The target is a hydrogenase maturation protease from unclassified Actinomycetota.

Target sequence: MRYLIGIGNYYGRDDSVGLRIAEHIGEAGLDRDFRAVDLGGNLLDLVHYLDAESEAVLIVDSARMGLAPSEFAFFTPEQVATRKQLAGLSTHEGDLMKVLEFAASLRDTLPPITILGIEPAELADEPGLSPQLEARFAEYVAAAVGFLTR

Starting minibinder sequence: MTKEQRRKVDYLLMQRVEKENLPKVLKELEKYKEAKAKGEGVDEAYERLWKAYLRYREEIKKLYEELKKEVLAQ

Co-folded model of the target and the binder:
Amino acid sequence: MRYLIGIGNYYGRDDSVGLRIAEHIGEAGLDRDFRAVDLGGNLLDLVHYLDAESEAVLIVDSARMGLAPSEFAFFTPEQVATRKQLAGLSTHEGDLMKVLEFAASLRDTLPPITILGIEPAELADEPGLSPQLEARFAEYVAAAVGFLTR
Amino acid sequence: MTKEQRRKVDYLLMQRVEKENLPKVLKELEKYKEAKAKGEGVDEAYERLWKAYLRYREEIKKLYEELKKEVLAQ
């Protein structure tokens, strides 16, 4: 099974983009050949999807990558460690990397993990996406679905 | 629950988990990494890490139900 895992914060403005992408994909029935998971508030639950039987895992989150706001990129956990780009990821980027380390301590083998990072335009204690991310939301969905169905 | 109620429960859970529950497991992970680096007490550190994870899972199940009740009562 392939998984799309949305993480983030529903009340953190653009920090909700990963959760909203996963929620939308599931509601629209776009996860035909993979499973979309809105991880909600339980980041450590990610371990359930990092089973050796998983074929691929795409984690979707807001990330400060040095791109223009609303831009996105695909990268691996190894690329994060090598680039030292942990500053500016969402409030949970440090915890995500530690959860991946925890999963590695429990498993002999992890599935291939990719991160779809989306550069935030606005981070605030507010629900909903900024207009800038909202305008490109369909593009993010298509990029995530396309990655898992290729 | 409605979609907005689910999002609220998830948000409240996230706040509690990040502040209280997740750090307990990550603390044991750091001790396990230290034990591995030293080659001392590795099995004991792993067992403590695993038990902290199991406790985390039970605590989150309970907390989720409590928050769900609280949100539905609003």
């Amino acid at each position: 099974m392939r998984y799309l895992i949305g993480i983030g914060n529903y009340y953190g403005r653009d920090d909700s983009v990963g959760l909203r992408i996963a929620e939308h994909i599931g509601e629209a029935g776009l996860d035909r050949d993979f499973r979309a998971v809105d991880l909600g508030g339980n980041l450590l639950d990610l371990v359930h999807y990092l089973d050796a039987e998983s074929e691929a895992v795409l984690i979707v989150d807001s990330a400060r990558m040095g791109l223009a706001p609303s831009e996105f990129a695909f990268f691996t956990p190894e690329q994060v460690a090598t680039r030292k780009q942990l500053a500016g990821l969402s409030t949970h980027e440090g915890d995500l990397m530690k959860v991946l380390e925890f999963a590695a301590s429990l498993r002999d083998t992890l599935p291939p993990i990719t991160i779809l990072g989306i550069e935030p335009a606005e981070l605030a204690d507010e629900p909903g996406l900024s207009p800038q991310l909202e305008a490109r939301f369909a593009e993010y969905v298509a990029a995530a679905v396309g990655f898992l169905t290729r | 629950m409605t979609k907005e109620q689910r999002r609220k429960v998830d948000y409240l859970l996230m706040q509690r988990v990040e502040k209280e529950n997740l750090p307990k497991v990550l603390k044991e992970l750091e001790k396990y990494k230290e034990a591995k680096a030293k080659g001392e007490g590795v099995d004991e550190a792993y067992e403590r890490l695993w038990k902290a994870y199991l406790r985390y899972r039970e605590e989150i199940k309970k907390l989720y139900e409590e928050l769900k009740k609280e949100v539905l009562a609003q």

All structures and outcomes here are computed predictions about the interface, not measurements.

## L26K and L29S

Problem: Binder Leu26 rests against target Lys98, and binder Leu29 against target Glu101 and Phe102. Does the L26K/L29S variant improve on the starting design, our first incumbent?

Solution: No, it is a predicted step backward. Lys26 finds no steady partner, and Ser29 keeps only Phe102. The leucines probably cover this patch better, though their contributions cannot be separated.

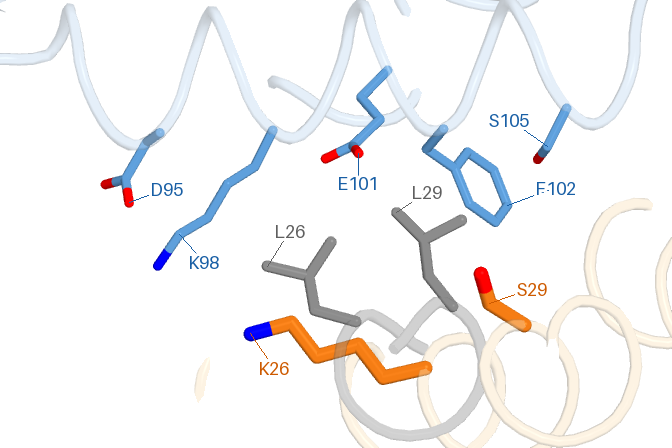
L26K and L29S near target Lys98, Glu101 and Phe102, with old side chains gray, new ones orange and target residues blue. The close-ups each come from a single predicted structure, whose polar contacts are dashed; the description keeps to bonds found in a majority of the models.

## K8E and L29R

Problem: Binder Lys8 touches target Tyr11, while binder Leu29 meets target Glu101 and Phe102. With K8E and L29R, is binding increased, decreased or unchanged?

Solution: Predicted binding is greatly decreased. Glu8 only grazes the tyrosine, while Arg29 keeps both neighbors and adds a salt bridge to Glu101. That bridge apparently cannot offset lost packing or the cost of partly burying a charge.

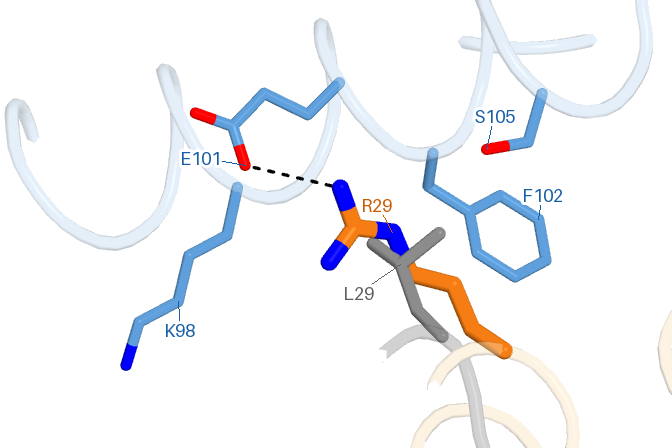
L29R beside target Glu101 and Phe102.

## R7I and Y53I

Problem: Binder Arg7 touches target Tyr10 and forms a salt bridge with target Glu23. In the binder's second helix, Tyr53 lies against target Leu44 and Phe102. How would affinity compare after R7I and Y53I?

Solution: Expected affinity is much lower. The variant cannot be placed reliably on the target, so no new contacts explain the result. Losing the salt bridge, the ring or both may be responsible.

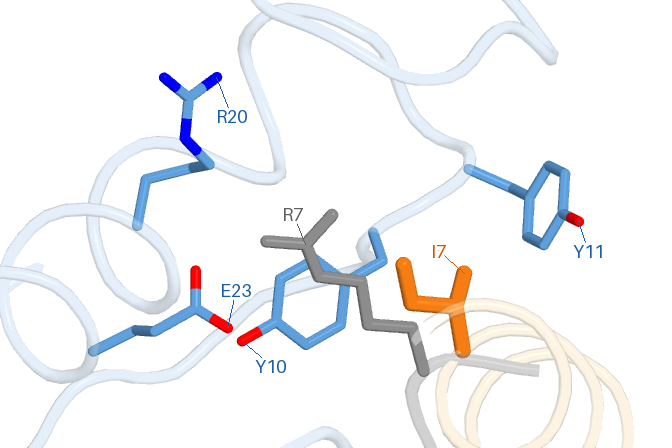
R7I with target Tyr10, Arg20 and Glu23.

## L26F

Problem: In the binder's first helix, Leu26 touches only target Lys98. Is L26F predicted to improve on the incumbent?

Solution: Yes, and this variant becomes the incumbent. Phe26 keeps Lys98 and also reaches target Asp95 and Val99. The broader ring likely covers more surface, packing against the valine and the carbon portions of the two charged side chains.

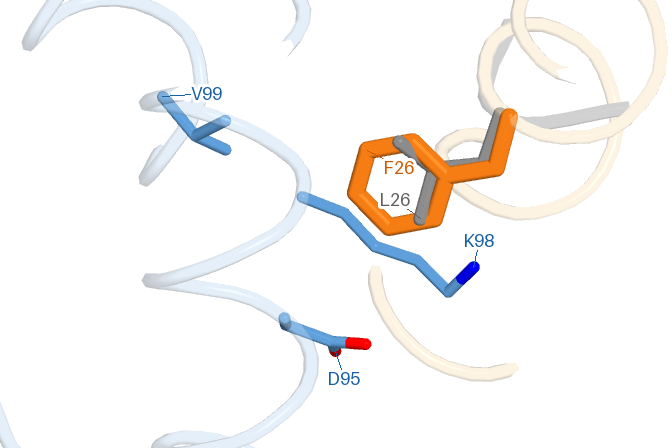
L26F beside target Asp95, Lys98 and Val99.

## R7E and K8Y

Problem: Binder Arg7 touches target Tyr10 and pairs with target Glu23, but sits near the target's like-charged Arg20. Binder Lys8 touches target Tyr11. Weaker or stronger with R7E and K8Y?

Solution: Neither, by prediction, so the incumbent stays. Both tyrosine contacts persist, and Glu7 now pairs with Arg20 while lying near Glu23. Reversing the charge seems to exchange one mix of attraction and repulsion for another.

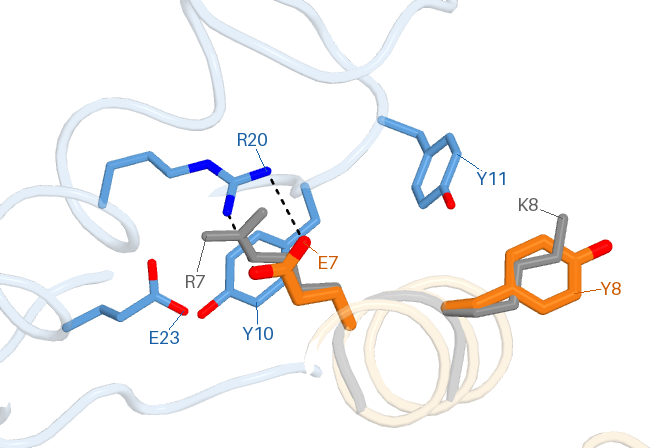
R7E and K8Y with target Tyr10, Tyr11, Arg20 and Glu23.

## R7L and Y11I

Problem: Binder Arg7 engages target Tyr10 and Glu23, and binder Tyr11 meets target Asn9 and Tyr11. Is R7L with Y11I an improvement?

Solution: No, it is a large predicted setback, with no dependable binding geometry to inspect. Branched aliphatic side chains may be poor replacements for a charge and a ring here, but either substitution could dominate.

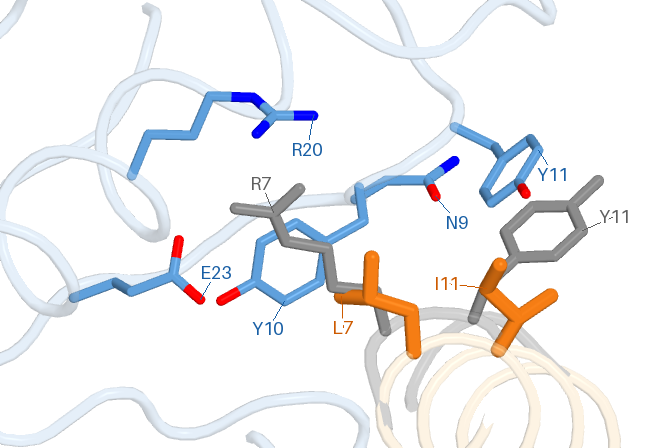
R7L and Y11I with target Asn9, Tyr10, Tyr11 and Glu23.

## M14H and Y56W

Problem: Binder Met14 lies against target Asn9 and Gly41. Binder Tyr56 touches target Leu44 and Asn42, hydrogen bonding to the latter. Do M14H and Y56W increase binding, decrease it or leave it unchanged?

Solution: Modelled binding increases, and both substitutions join the incumbent. His14 keeps the same neighbors, while Trp56 loses the hydrogen bond and merely brushes Leu44. Elsewhere, binder Leu13 gains target Asn42, and binder Tyr46 hydrogen bonds to the backbone of target Leu106. Histidine may suit its polar surroundings, but the contacts do not clearly explain the gain.

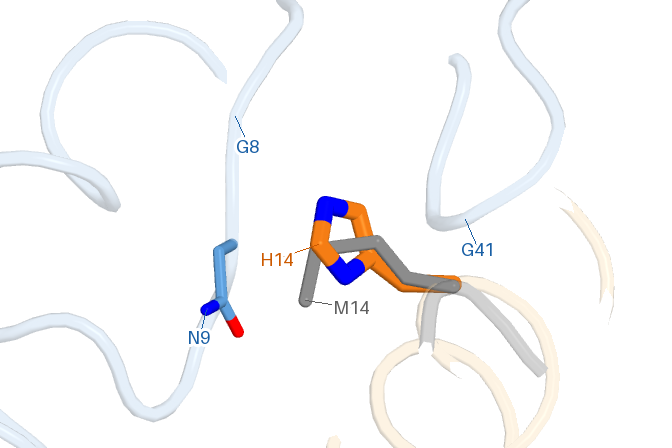
M14H beside target Gly8, Asn9 and Gly41.

## F26R and L49M

Problem: Binder Phe26 covers target Asp95, Lys98 and Val99, and binder Leu49 meets target Phe102 and Leu106. Imagine the incumbent with F26R and L49M. How does affinity compare?

Solution: Predicted affinity is comparable, and neither substitution is kept. Arg26 gives up the ring's packing and sits near the positive Lys98, while Met49 adds target Ser105. A gain at one site may mask a loss at the other.

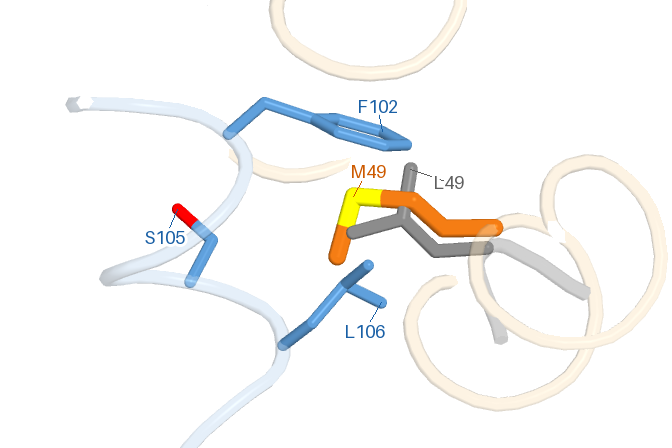
L49M beside target Phe102, Ser105 and Leu106.

## L22E and Y32A

Problem: Binder Leu22 touches target Asp95, and binder Tyr32 touches target Ser105. Would you expect L22E with Y32A to beat the incumbent?

Solution: No, the prediction is far worse. Neither new residue holds a lasting contact, and binder Phe26 loses Asp95. Glutamate is probably unwelcome near that acidic residue, and alanine seems too short to reach the serine.

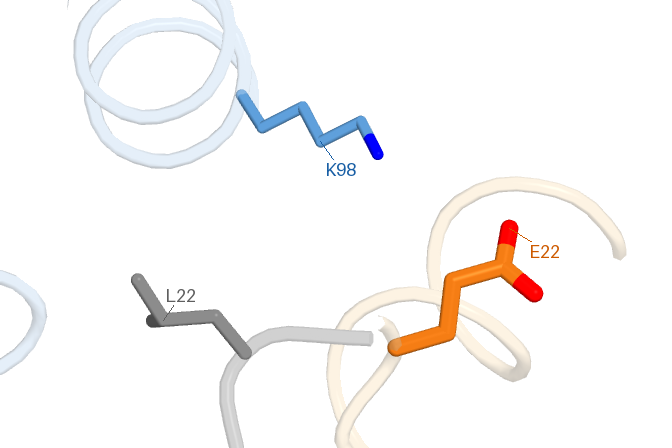
L22E with target Lys98, the old binder superimposed on the new pose.

## R57M

Problem: Binder Arg57 forms a salt bridge with target Asp45 and a hydrogen bond with target His48. Weaker or stronger with R57M?

Solution: Neither, as computed, so the arginine stays. Met57 instead lies against target Leu44 and Asp45. This packing may roughly make up for the lost polar bonds.

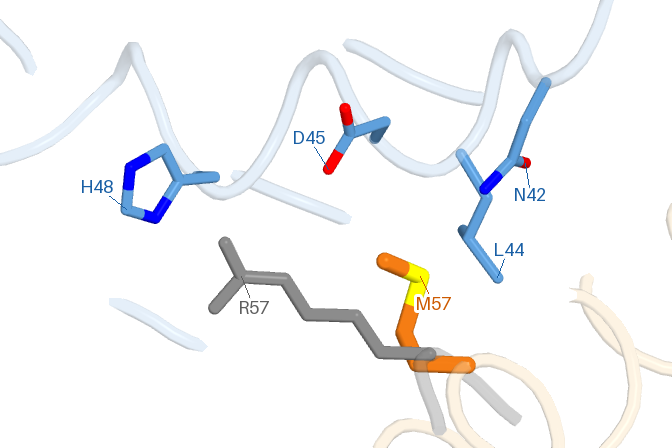
R57M with target Leu44, Asp45 and His48.

## F26K

Problem: Binder Phe26 spans target Asp95, Lys98 and Val99. Is F26K alone an improvement?

Solution: No, predicted binding falls sharply, and no trustworthy pose emerges. Lost ring packing and repulsion from Lys98 are plausible causes. Yet arginine here is tolerated alongside L49M, so either that second substitution compensates or arginine's flat tip suits the site better than lysine's amine.

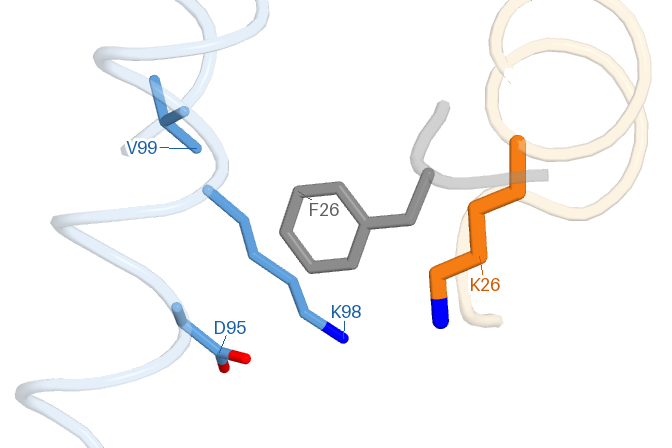
F26K with target Asp95, Lys98 and Val99, the variant superimposed on the earlier design's pose.

## K33Y

Problem: Binder Lys33 lies along target Glu101 and forms a salt bridge with it. Classify binding after K33Y as increased, decreased or unchanged.

Solution: Strongly decreased, by prediction. Tyr33 only skims target Glu101 and Ser105, and the binder's second helix loses contacts with target Leu44 and His48. The charge pair likely anchors this end of the first helix in a way a neutral ring cannot.

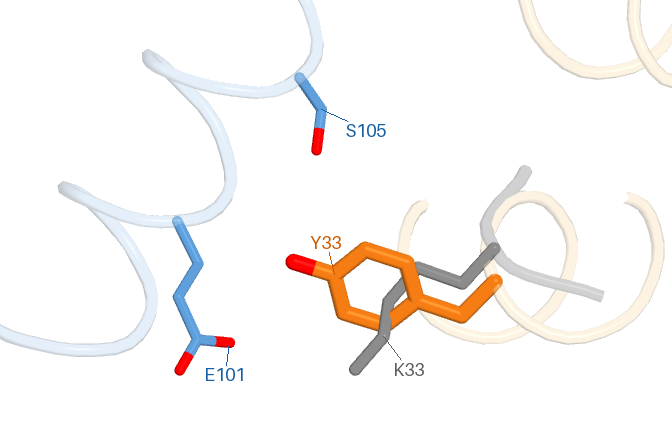
K33Y beside target Glu101 and Ser105.

## D10S and E28G

Problem: Binder Asp10 touches target Tyr10 and Gly40, close to the target's negative Asp38. Binder Glu28 has no regular target partner. How would affinity compare with D10S and E28G?

Solution: Predicted affinity is higher, and both substitutions enter the incumbent. Ser10 keeps Tyr10 and hydrogen bonds to the backbone of target Gly41, while Gly28 remains out of contact. Exchanging repulsion for a hydrogen bond is a plausible reason, though no variant separates the two substitutions.

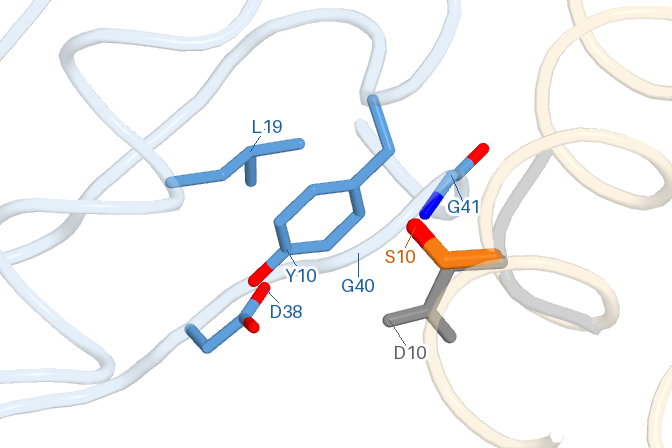
D10S with target Tyr10, Asp38, Gly40 and Gly41.

## F26L and R57E

Problem: Binder Phe26 contacts target Asp95, Lys98 and Val99, while binder Arg57 bonds with target Asp45 and His48. Is F26L with R57E predicted to be an improvement?

Solution: No, it is a large step backward. Leu26 reaches only Lys98, undoing an earlier gain, and Glu57 puts a negative charge beside Asp45. Since methionine is tolerated at binder position 57, any cost there probably reflects repulsion more than the missing bridge alone.

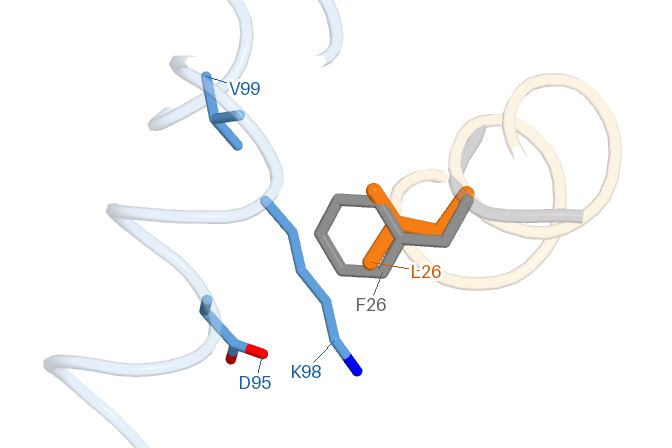
F26L beside target Asp95, Lys98 and Val99.

## R7L and Y11E

Problem: Binder Arg7 engages target Tyr10 and Glu23, and binder Tyr11 rests on the target's own Tyr11. Weaker or stronger with R7L and Y11E?

Solution: Much weaker, as modelled. Leu7 and Glu11 still touch the tyrosines, but the bridge from position 7 disappears, as do those from binder Lys3 and Arg6 to target Glu27 and Asp38. The pair seems to loosen a network of charges at the start of the helix.

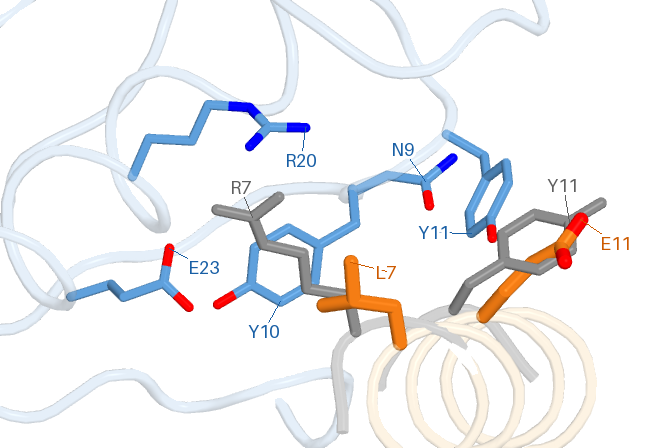
R7L and Y11E with target Tyr10, Tyr11, Arg20 and Glu23.

## L22A

Problem: Binder Leu22 now sits against target Leu43 and Asp95. Does L22A improve on the incumbent?

Solution: No, predicted binding is far poorer. Ala22 holds neither partner, and binder Ser10 loses its hydrogen bond to target Gly41. Together with the L22E variant, this suggests the site needs nonpolar bulk.

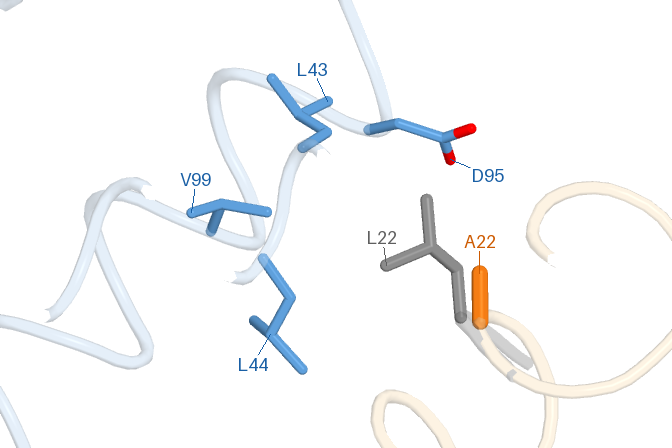
L22A with target Leu43, Leu44, Asp95 and Val99.

## What the target wants

The best design carries D10S, M14H, L26F, E28G and Y56W. It has a confidently modelled interface and is predicted to bind far better than the start.

Final sequence: MTKEQRRKVSYLLHQRVEKENLPKVFKGLEKYKEAKAKGEGVDEAYERLWKAYLRWREEIKKLYEELKKEVLAQ

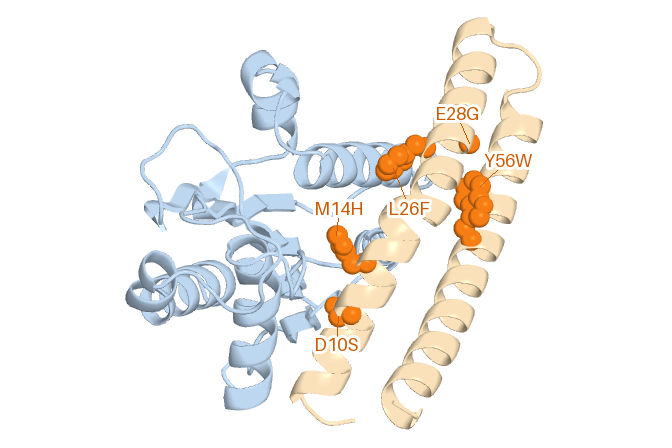
The final complex, with the target pale blue, the binder pale orange and side chains that differ from the start as orange spheres.

The clearest lessons come from single substitutions in the binder's first helix. The predictions favor leucine at 22 against target Leu43 and Asp95, phenylalanine at 26 across target Asp95, Lys98 and Val99, and lysine at 33 paired with target Glu101.

Paired substitutions give softer evidence. They favor a small, neutral hydrogen bonder at binder position 10, histidine at 14 together with tryptophan at 56, leucine at 29, and tyrosines at 11 and 53. Binder position 7 appears to accept either charge, whereas every variant with a nonpolar residue there fares badly. Position 57 accepts arginine or methionine.

The predictions argue against trimming binder position 22 to alanine, placing lysine at 26 or replacing the charge at 33 with tyrosine. More tentatively, they favor keeping acidic side chains at binder positions 10, 22 and 57 out of the design, since these face target Asp38, Asp95 and Asp45.